# Tuning a nanobody against restriction endonuclease subunit S

The target, restriction endonuclease subunit S from Gammaproteobacteria (possibly a single domain): MTDKQTVKFGDICKEVKLTTKDPIGDGYERYIGLEHLDSGSLKIKRWGSIIEDNPSFTRVFKKGQILFGKRRPYLRKAAVAEFDGICSSDILVLDVKDNKVNFELFYYLVKSEAVWAEAIRSSSGSLSPRTKFKSLANVEFKLPSSSELVSISNFLHNSSLVV

The starting nanobody: QVQLQESGGGSVQAGGSLRLSCVASGSIFNAYAMDWYRQAPGKQRELVAGIDITGLKNYGDFVKGRFTISRDNAKNTVYLQMDSLKPEDTAVYYCAADVLGYNGQYTDYWGHGTQVTVSS

Computed backbone of the complex, before any changes:
Amino acid sequence: MTDKQTVKFGDICKEVKLTTKDPIGDGYERYIGLEHLDSGSLKIKRWGSIIEDNPSFTRVFKKGQILFGKRRPYLRKAAVAEFDGICSSDILVLDVKDNKVNFELFYYLVKSEAVWAEAIRSSSGSLSPRTKFKSLANVEFKLPSSSELVSISNFLHNSSLVV
Amino acid sequence: QVQLQESGGGSVQAGGSLRLSCVASGSIFNAYAMDWYRQAPGKQRELVAGIDITGLKNYGDFVKGRFTISRDNAKNTVYLQMDSLKPEDTAVYYCAADVLGYNGQYTDYWGHGTQVTVSS
Repeated sequence: MTDKQTVKFGDICKEVKLTTKDPIGDGYERYIGLEHLDSGSLKIKRWGSIIEDNPSFTRVFKKGQILFGKRRPYLRKAAVAEFDGICSSDILVLDVKDNKVNFELFYYLVKSEAVWAEAIRSSSGSLSPRTKFKSLANVEFKLPSSSELVSISNFLHNSSLVV
Repeated sequence: QVQLQESGGGSVQAGGSLRLSCVASGSIFNAYAMDWYRQAPGKQRELVAGIDITGLKNYGDFVKGRFTISRDNAKNTVYLQMDSLKPEDTAVYYCAADVLGYNGQYTDYWGHGTQVTVSS
């Protein structure tokens, strides 16, 4: 198969809307606010302590999901979760939609200029500049054929350790 | 409960320079981000520049290296140095601050704006 396919970001991933009313009772220890996320790196380096800081957050994330800063998206803050926790409502929690090609393609698309340009564009003109997953879900990509996707995924897997 | 006061606006000839200042006062705990926006008559408000508490900066595409944002965290003040001004830069310039509260929630505060007029 050599045909290229157009896919939407919303075909690859979904917004997760899991919440908790009792973070400590549900076993969560760490929280993520926008101040903990870095620009240009998906690695988590900082977090808060729920017991020490008593945040008012209720949104739940799980290890492997993406934490995407939707407030002032020109700051380009996102990370891959390395633990389960709770986060600010100013963070979109994203996960793969079923058994898509692999997590490396998902993470690569999250870093793409196309996704961030739309986040910035859709956040403009308001007193509280933020994007919505609905806007990001409509971003389109032209993906190579299945054999080309395997080659790209293998290349990203072999080189993604430096990103 | 946070108040933002812009200053430094005015009229200048094309090619000239202005420096805007914005001081945050009231019950404030280090603004997470401070921004400059502008709005020309009949246009939507647009981001001019933003700077977070760590000094990470961003500029609108139209800036093209002509403006520089900076901040003094000890004074809760953000600055916008505007050089090589063009008539297209004529607008009301607004200061904004994004403040992290004790509960971990962010709140936006806005100044009243300062007029910048660039004549050809």

The site on the target combines basic Arg71, Arg72 and Lys77, acidic Glu35, and hydrophobic or aromatic Leu34, Phe57, Tyr74 and Leu75. Residues are numbered sequentially along each chain, without an antibody numbering scheme.

Every structure and effect on binding here is computed, not measured. Each mutant is built on and compared with the reference, the best design so far.

## N58F

What does phenylalanine do in place of this CDR2 asparagine?

Prediction: N58F is predicted to be very helpful and becomes the reference. Both side chains lie against target Tyr74, but an aromatic ring probably offers it a broader, less polar surface.

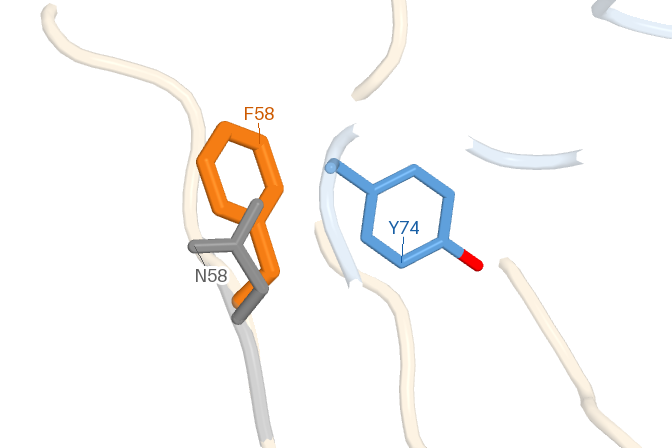
N58F beside target Tyr74, with the old side chain gray, the new one orange and the target blue. Only one of the repeated predictions is pictured each time, with dashes for its possible hydrogen bonds; the text goes by what most predictions agree on, which may be fewer bonds.

## Y32N

Can asparagine stand in for tyrosine in CDR1?

Prediction: Y32N is predicted to be harmless but no improvement, so the reference stays. Asn32 keeps contact with target Leu34 and a hydrogen bond to Lys77, while leaving Glu35 and Leu75. New contacts elsewhere, including binder Leu100 against target Phe57, may compensate.

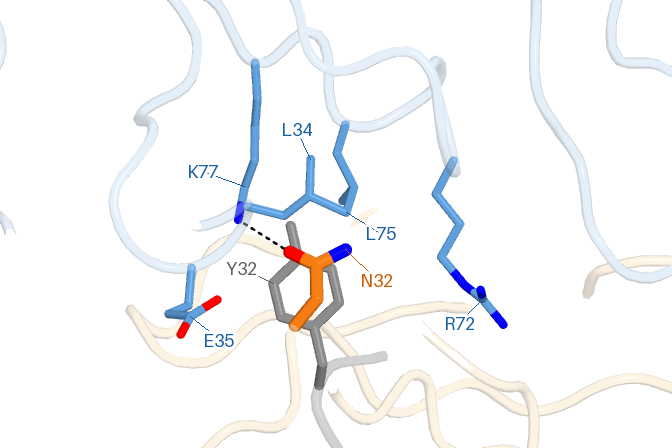
Y32N among target Leu34, Glu35, Leu75 and Lys77.

## Y106W

How does a larger ring fare in CDR3?

Prediction: Y106W brings a large predicted loss. Binder Tyr106 rests against target Leu34 and Arg71, hydrogen-bonding to Glu35 and the Leu34 and Glu35 backbones. Tryptophan retains only the Arg71 contact, suggesting that tyrosine's shape and hydroxyl both matter.

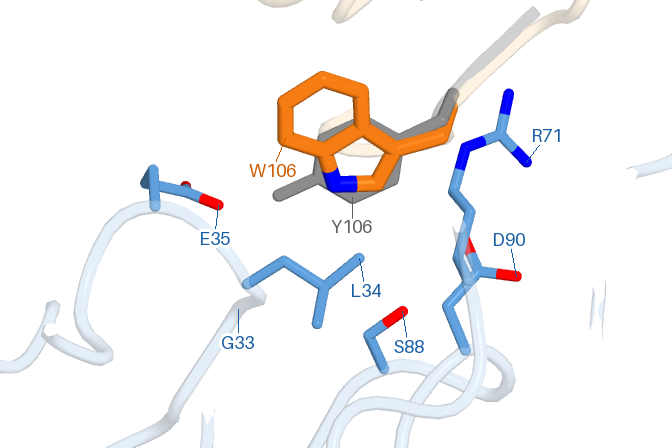
Y106W with target Leu34, Glu35 and Arg71.

## A31I, L56I, G101L and Y106P

What about nonpolar substitutions in all three CDRs?

Prediction: The set is predicted to be very harmful. Binder Pro106 trades the tyrosine's network for a backbone hydrogen bond to target Arg71, a likely but unisolated cause. Binder Ile56 shifts from target Leu75 to Ser39, while binder positions 31 and 101 still lack stable contacts.

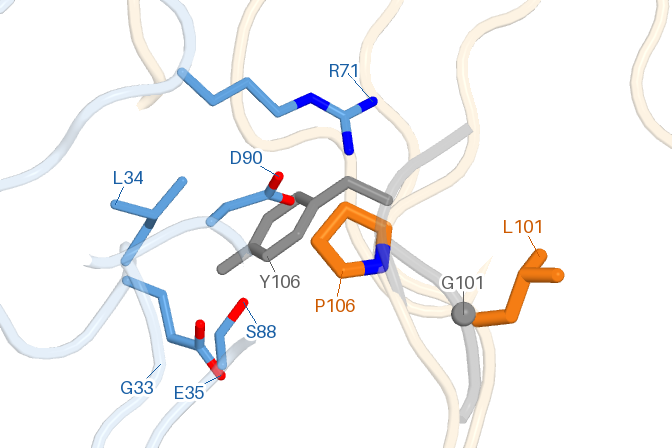
Y106P and G101L with target Leu34, Glu35 and Arg71.

## D52F

Does CDR2 accept a ring in place of an acid?

Prediction: D52F is a large predicted loss, and the nanobody can no longer be placed reliably. Binder Asp52 touches target Leu75 and forms a salt bridge with Lys77. Phenylalanine cannot pair with that charge and may also be too bulky.

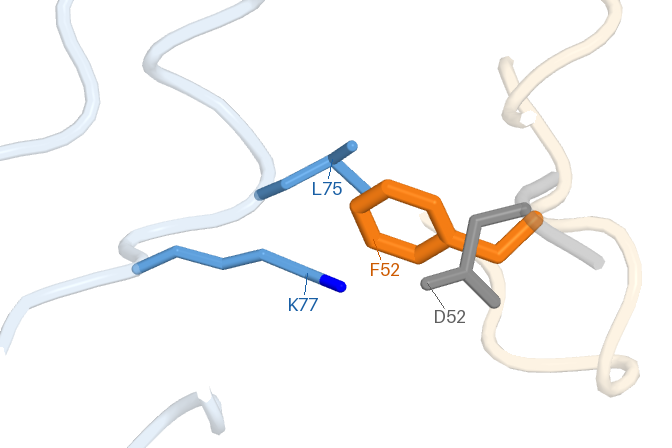
D52F, overlaid on the reference pose, near target Leu75 and Lys77.

## D35W, N103H and Y106W

What happens with bigger side chains in CDR1 and CDR3?

Prediction: A large predicted loss follows, with no dependable binding geometry. Binder Asp35 normally pairs with target Arg72 and hydrogen-bonds to Tyr74, while binder Asn103 bonds through its backbone to target Ser56. Y106W is damaging alone, so the cost of the other two is unclear.

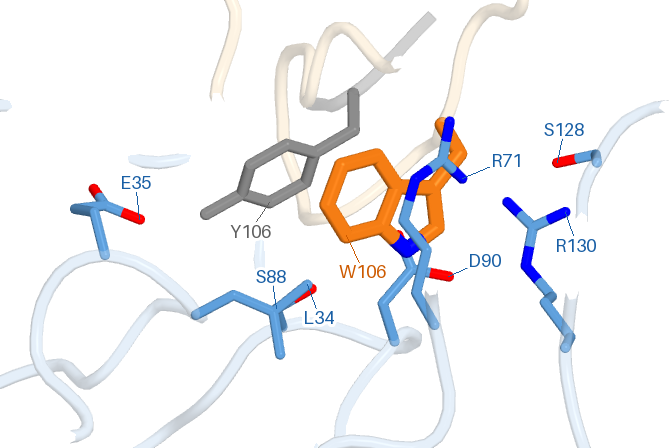
Y106W, overlaid on the reference pose, near target Leu34, Glu35 and Arg71.

## G50L, D52T and D98E

Can a glycine and two aspartates be exchanged together?

Prediction: This mutant is predicted to be very harmful, and its pose is uncertain. Binder Thr52 lacks the charge that pairs with target Lys77. Binder Leu50 adds bulk near target Tyr74, and D98E lengthens the acid bridging target Arg71 and Arg72. Any of these could contribute.

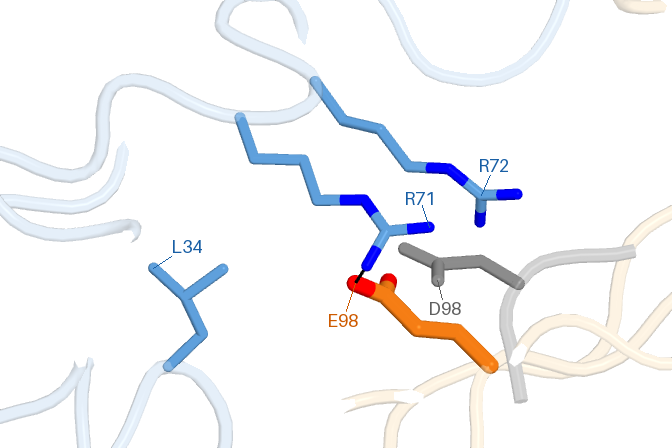
D98E with target Leu34, Arg71 and Arg72.

## Y32L, G50M, Y106V and D108L

How does a greasier binding face do?

Prediction: The predicted loss is large, and no convincing complex emerges. The new side chains cannot reproduce binder Tyr106's hydrogen bonds or binder Asp108's salt bridges to target Arg71 and Arg72. That plausibly leaves polar target groups without partners.

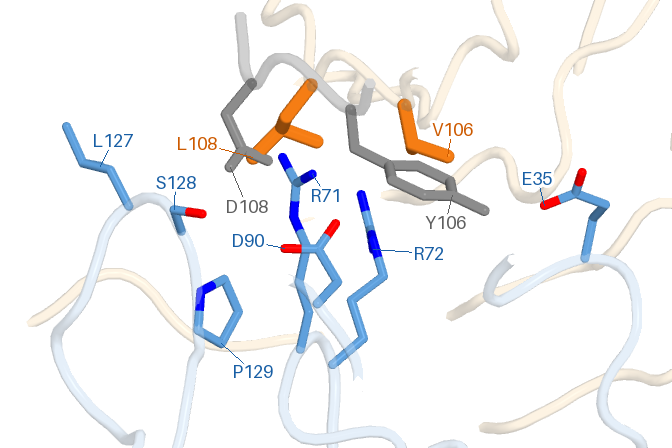
Y106V and D108L with target Glu35, Arg71, Arg72 and Ser128.

## A33V, N103S, Q105E and T107E

What comes of a CDR1 valine and a more acidic CDR3?

Prediction: This is a predicted gain, and all four substitutions join the reference. Binder Val33 settles against target Arg72, which alanine only grazes. Binder Ser103 loses the backbone bonds to target Ser56, binder Glu105 sits near the like-charged target Asp90, and binder position 107 still just brushes target Arg71. Better packing and extra negative charge near the arginines may outweigh the drawbacks, though no single substitution can be credited.

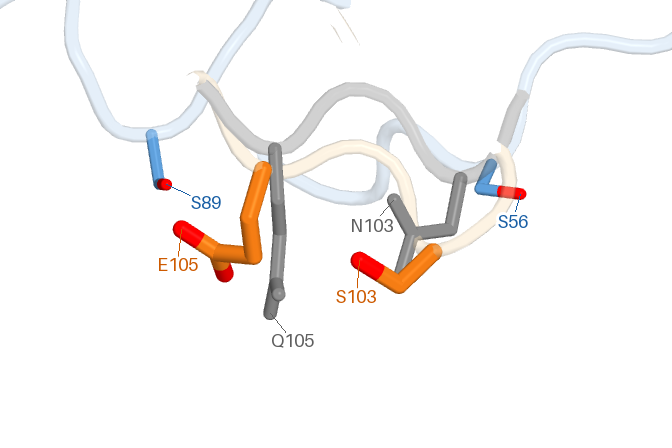
N103S and Q105E near target Ser56 and Ser89, with the old binder overlaid on the new pose.

## Y32M, V33N, Y106D and D108Q

Can the acid move from binder position 108 to 106 while CDR1 changes too?

Prediction: The combination is predicted to be very harmful, leaving no trustworthy pose. It replaces both binder tyrosines that touch target Leu34, the valine against target Arg72 and an acid serving both arginines. Probably too much support disappears at once.

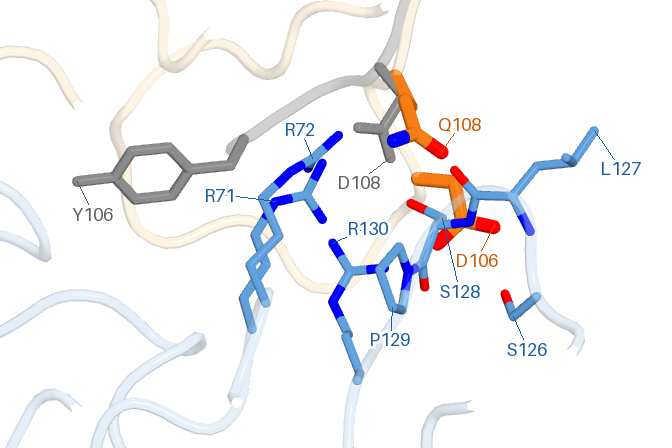
Y106D and D108Q, overlaid on the reference pose, near target Arg71, Arg72 and Ser128.

## D35E, I53F and F58I

What if an acid lengthens and two CDR2 residues trade places?

Prediction: The result is a predicted loss. Binder Glu35 keeps the aspartate's bonds to target Arg72 and Tyr74, and binder Phe53 stays peripheral. Binder Ile58 still meets target Tyr74, but without a ring. That may matter, as may binder Val33 slipping off target Arg72.

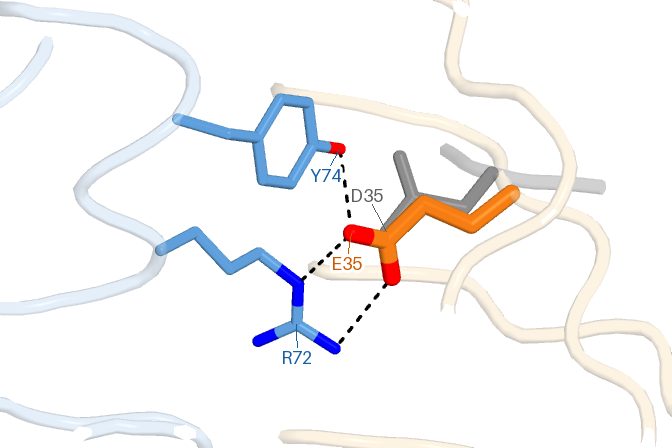
D35E with target Arg72 and Tyr74.

## D52E, D98N, Y106W and D108Y

How does the binder respond to changes at three aspartates and a tyrosine?

Prediction: It takes a large predicted loss and adopts a different pose. Binder Asn98 and Tyr108 now hydrogen-bond to target Lys43, binder Glu52 pairs with target Lys45, and binder Trp106 lies by target Leu42 and Val80. Neutralizing the partners of target Arg71 and Arg72 may help dislodge it.

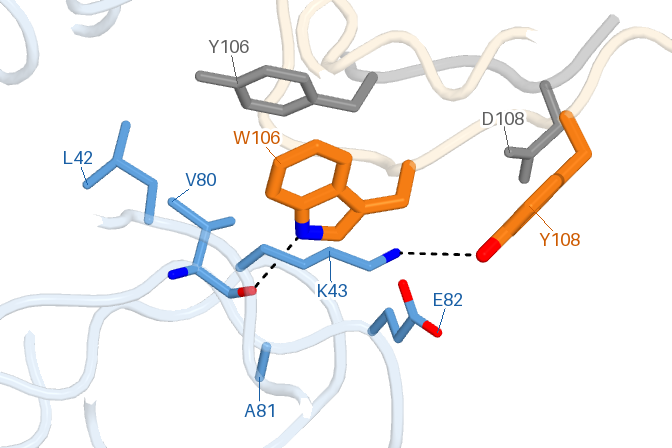
Y106W and D108Y near target Leu42, Lys43 and Val80, with the old binder overlaid on the new pose.

## S103T

Does an extra methyl group in CDR3 matter?

Prediction: S103T is predicted to be neutral and is not kept. Serine and threonine both only skim target Ser56, so the methyl presumably has little to act on.

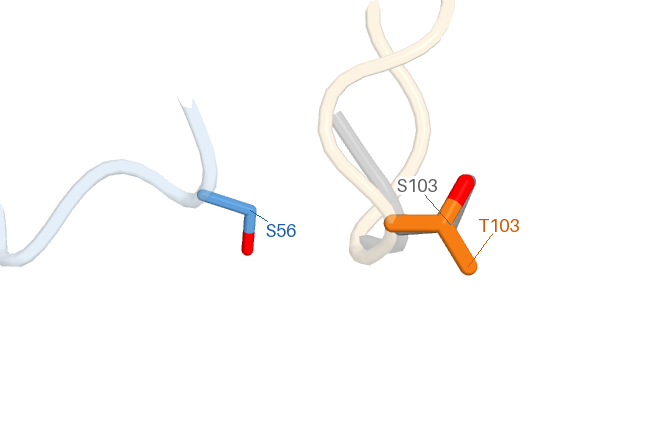
S103T beside target Ser56.

## V33P, L56I, G104L and Y106R

What do proline, arginine and two aliphatic substitutions do together?

Prediction: They are predicted to be very harmful, and the binder's placement becomes unreliable. Y106R would put a positive charge beside target Arg71 in place of the tyrosine's network. V33P may also disturb packing against target Arg72, and G104L adds bulk near target Phe57.

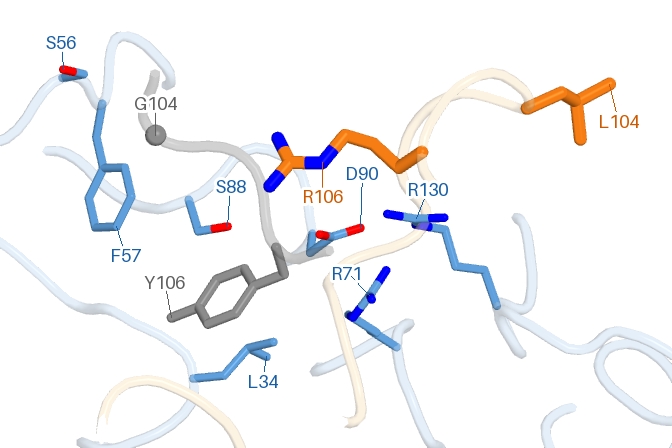
Y106R and G104L, overlaid on the reference pose, near target Leu34, Phe57 and Arg71.

## F29S, A31I and L56I

What about two CDR1 substitutions and a leucine isomer in CDR2?

Prediction: The trio is predicted to be helpful and becomes the reference. Binder Ile56 touches target Asp38 and Ser39, where leucine touches Ser39 and Leu75. Binder positions 29 and 31 make no lasting contact before or after, but neighboring Asn30 gains a hydrogen bond to target Glu35, perhaps through a shift in CDR1. The individual contributions remain unresolved.

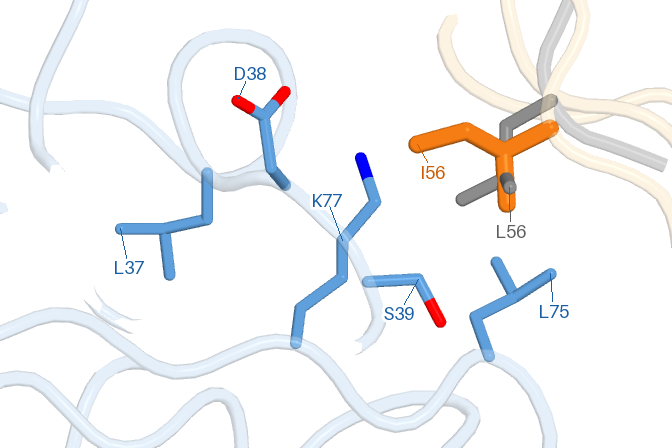
L56I with target Asp38, Ser39 and Leu75.

## N30S, Y32H, V33A and G104L

Can CDR1 side chains shrink while one in CDR3 grows?

Prediction: A large predicted loss results. Binder Ser30 and His32 lose target Glu35, binder Ala33 only grazes target Arg72, and binder Tyr106 loses its bond to the target Leu34 backbone. Binder Leu104 gains contacts including target Tyr31, Pro55 and Phe57, apparently without compensating.

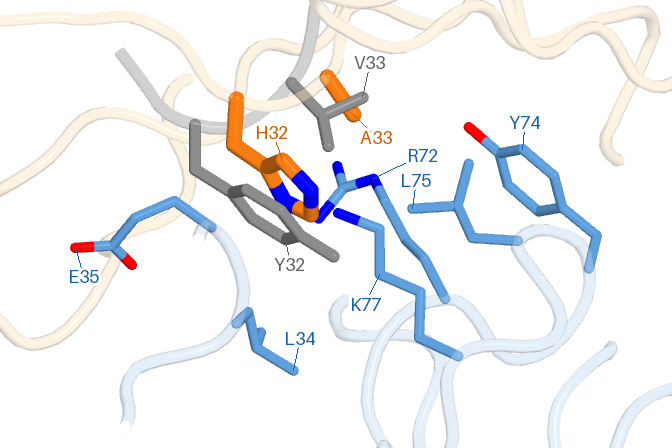
Y32H and V33A with target Leu34, Glu35, Arg72 and Lys77.

## Y32H, I53S, Y102R and G104L

How do that histidine and leucine fare alongside two polar substitutions?

Prediction: This set is predicted to be very harmful. Binder His32 gives up packing against target Leu34 and Glu35, while binder Ser53 and Arg102 lose already faint contacts. Binder Leu104 again reaches target Phe57, but binder Asn30 and Ile56 lose their partners. Y32H and G104L are both suspects, though neither is tried alone.

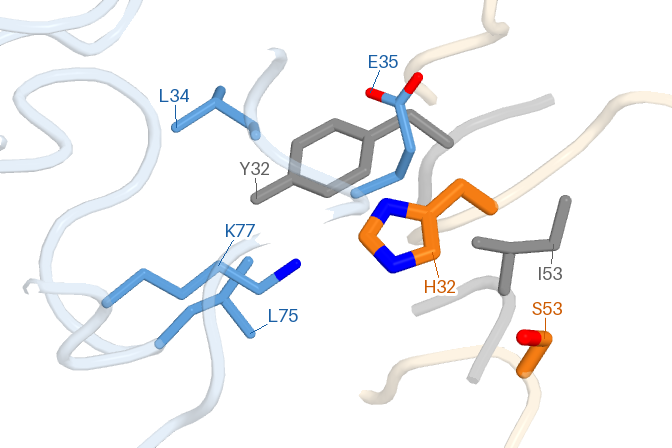
Y32H and I53S with target Leu34, Glu35, Leu75 and Lys77.

## What this target wants

The best design carries F29S, A31I, A33V, L56I, N58F, N103S, Q105E and T107E. It shows a large predicted gain over the start, with a confidently modelled interface.

Its sequence: QVQLQESGGGSVQAGGSLRLSCVASGSISNIYVMDWYRQAPGKQRELVAGIDITGIKFYGDFVKGRFTISRDNAKNTVYLQMDSLKPEDTAVYYCAADVLGYSGEYEDYWGHGTQVTVSS

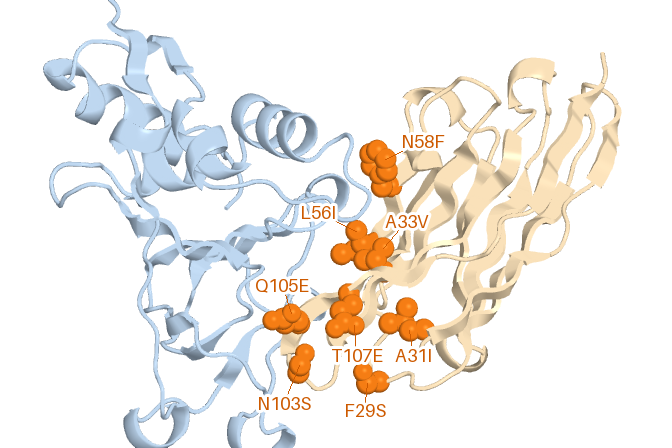
The final complex, with the target pale blue, the binder pale orange and side chains changed from the start as orange spheres.

The predictions favor short acids facing the target's basic residues: binder Asp98 and Asp108 for target Arg71 and Arg72, binder Asp35 for target Arg72, and binder Asp52 for target Lys77. Single substitutions also support binder Phe58 against target Tyr74, and binder Tyr106 hydrogen-bonding at target Leu34 and Glu35.

Around that core, the favored binder has Val33 against target Arg72 and Ile56 against target Asp38 and Ser39, although both arrive with other changes. Binder position 32 accepts tyrosine or asparagine, and 103 accepts serine or threonine.

The predictions argue against replacing binder Tyr106, removing the paired acids or, less certainly, enlarging binder Gly50 or Gly104.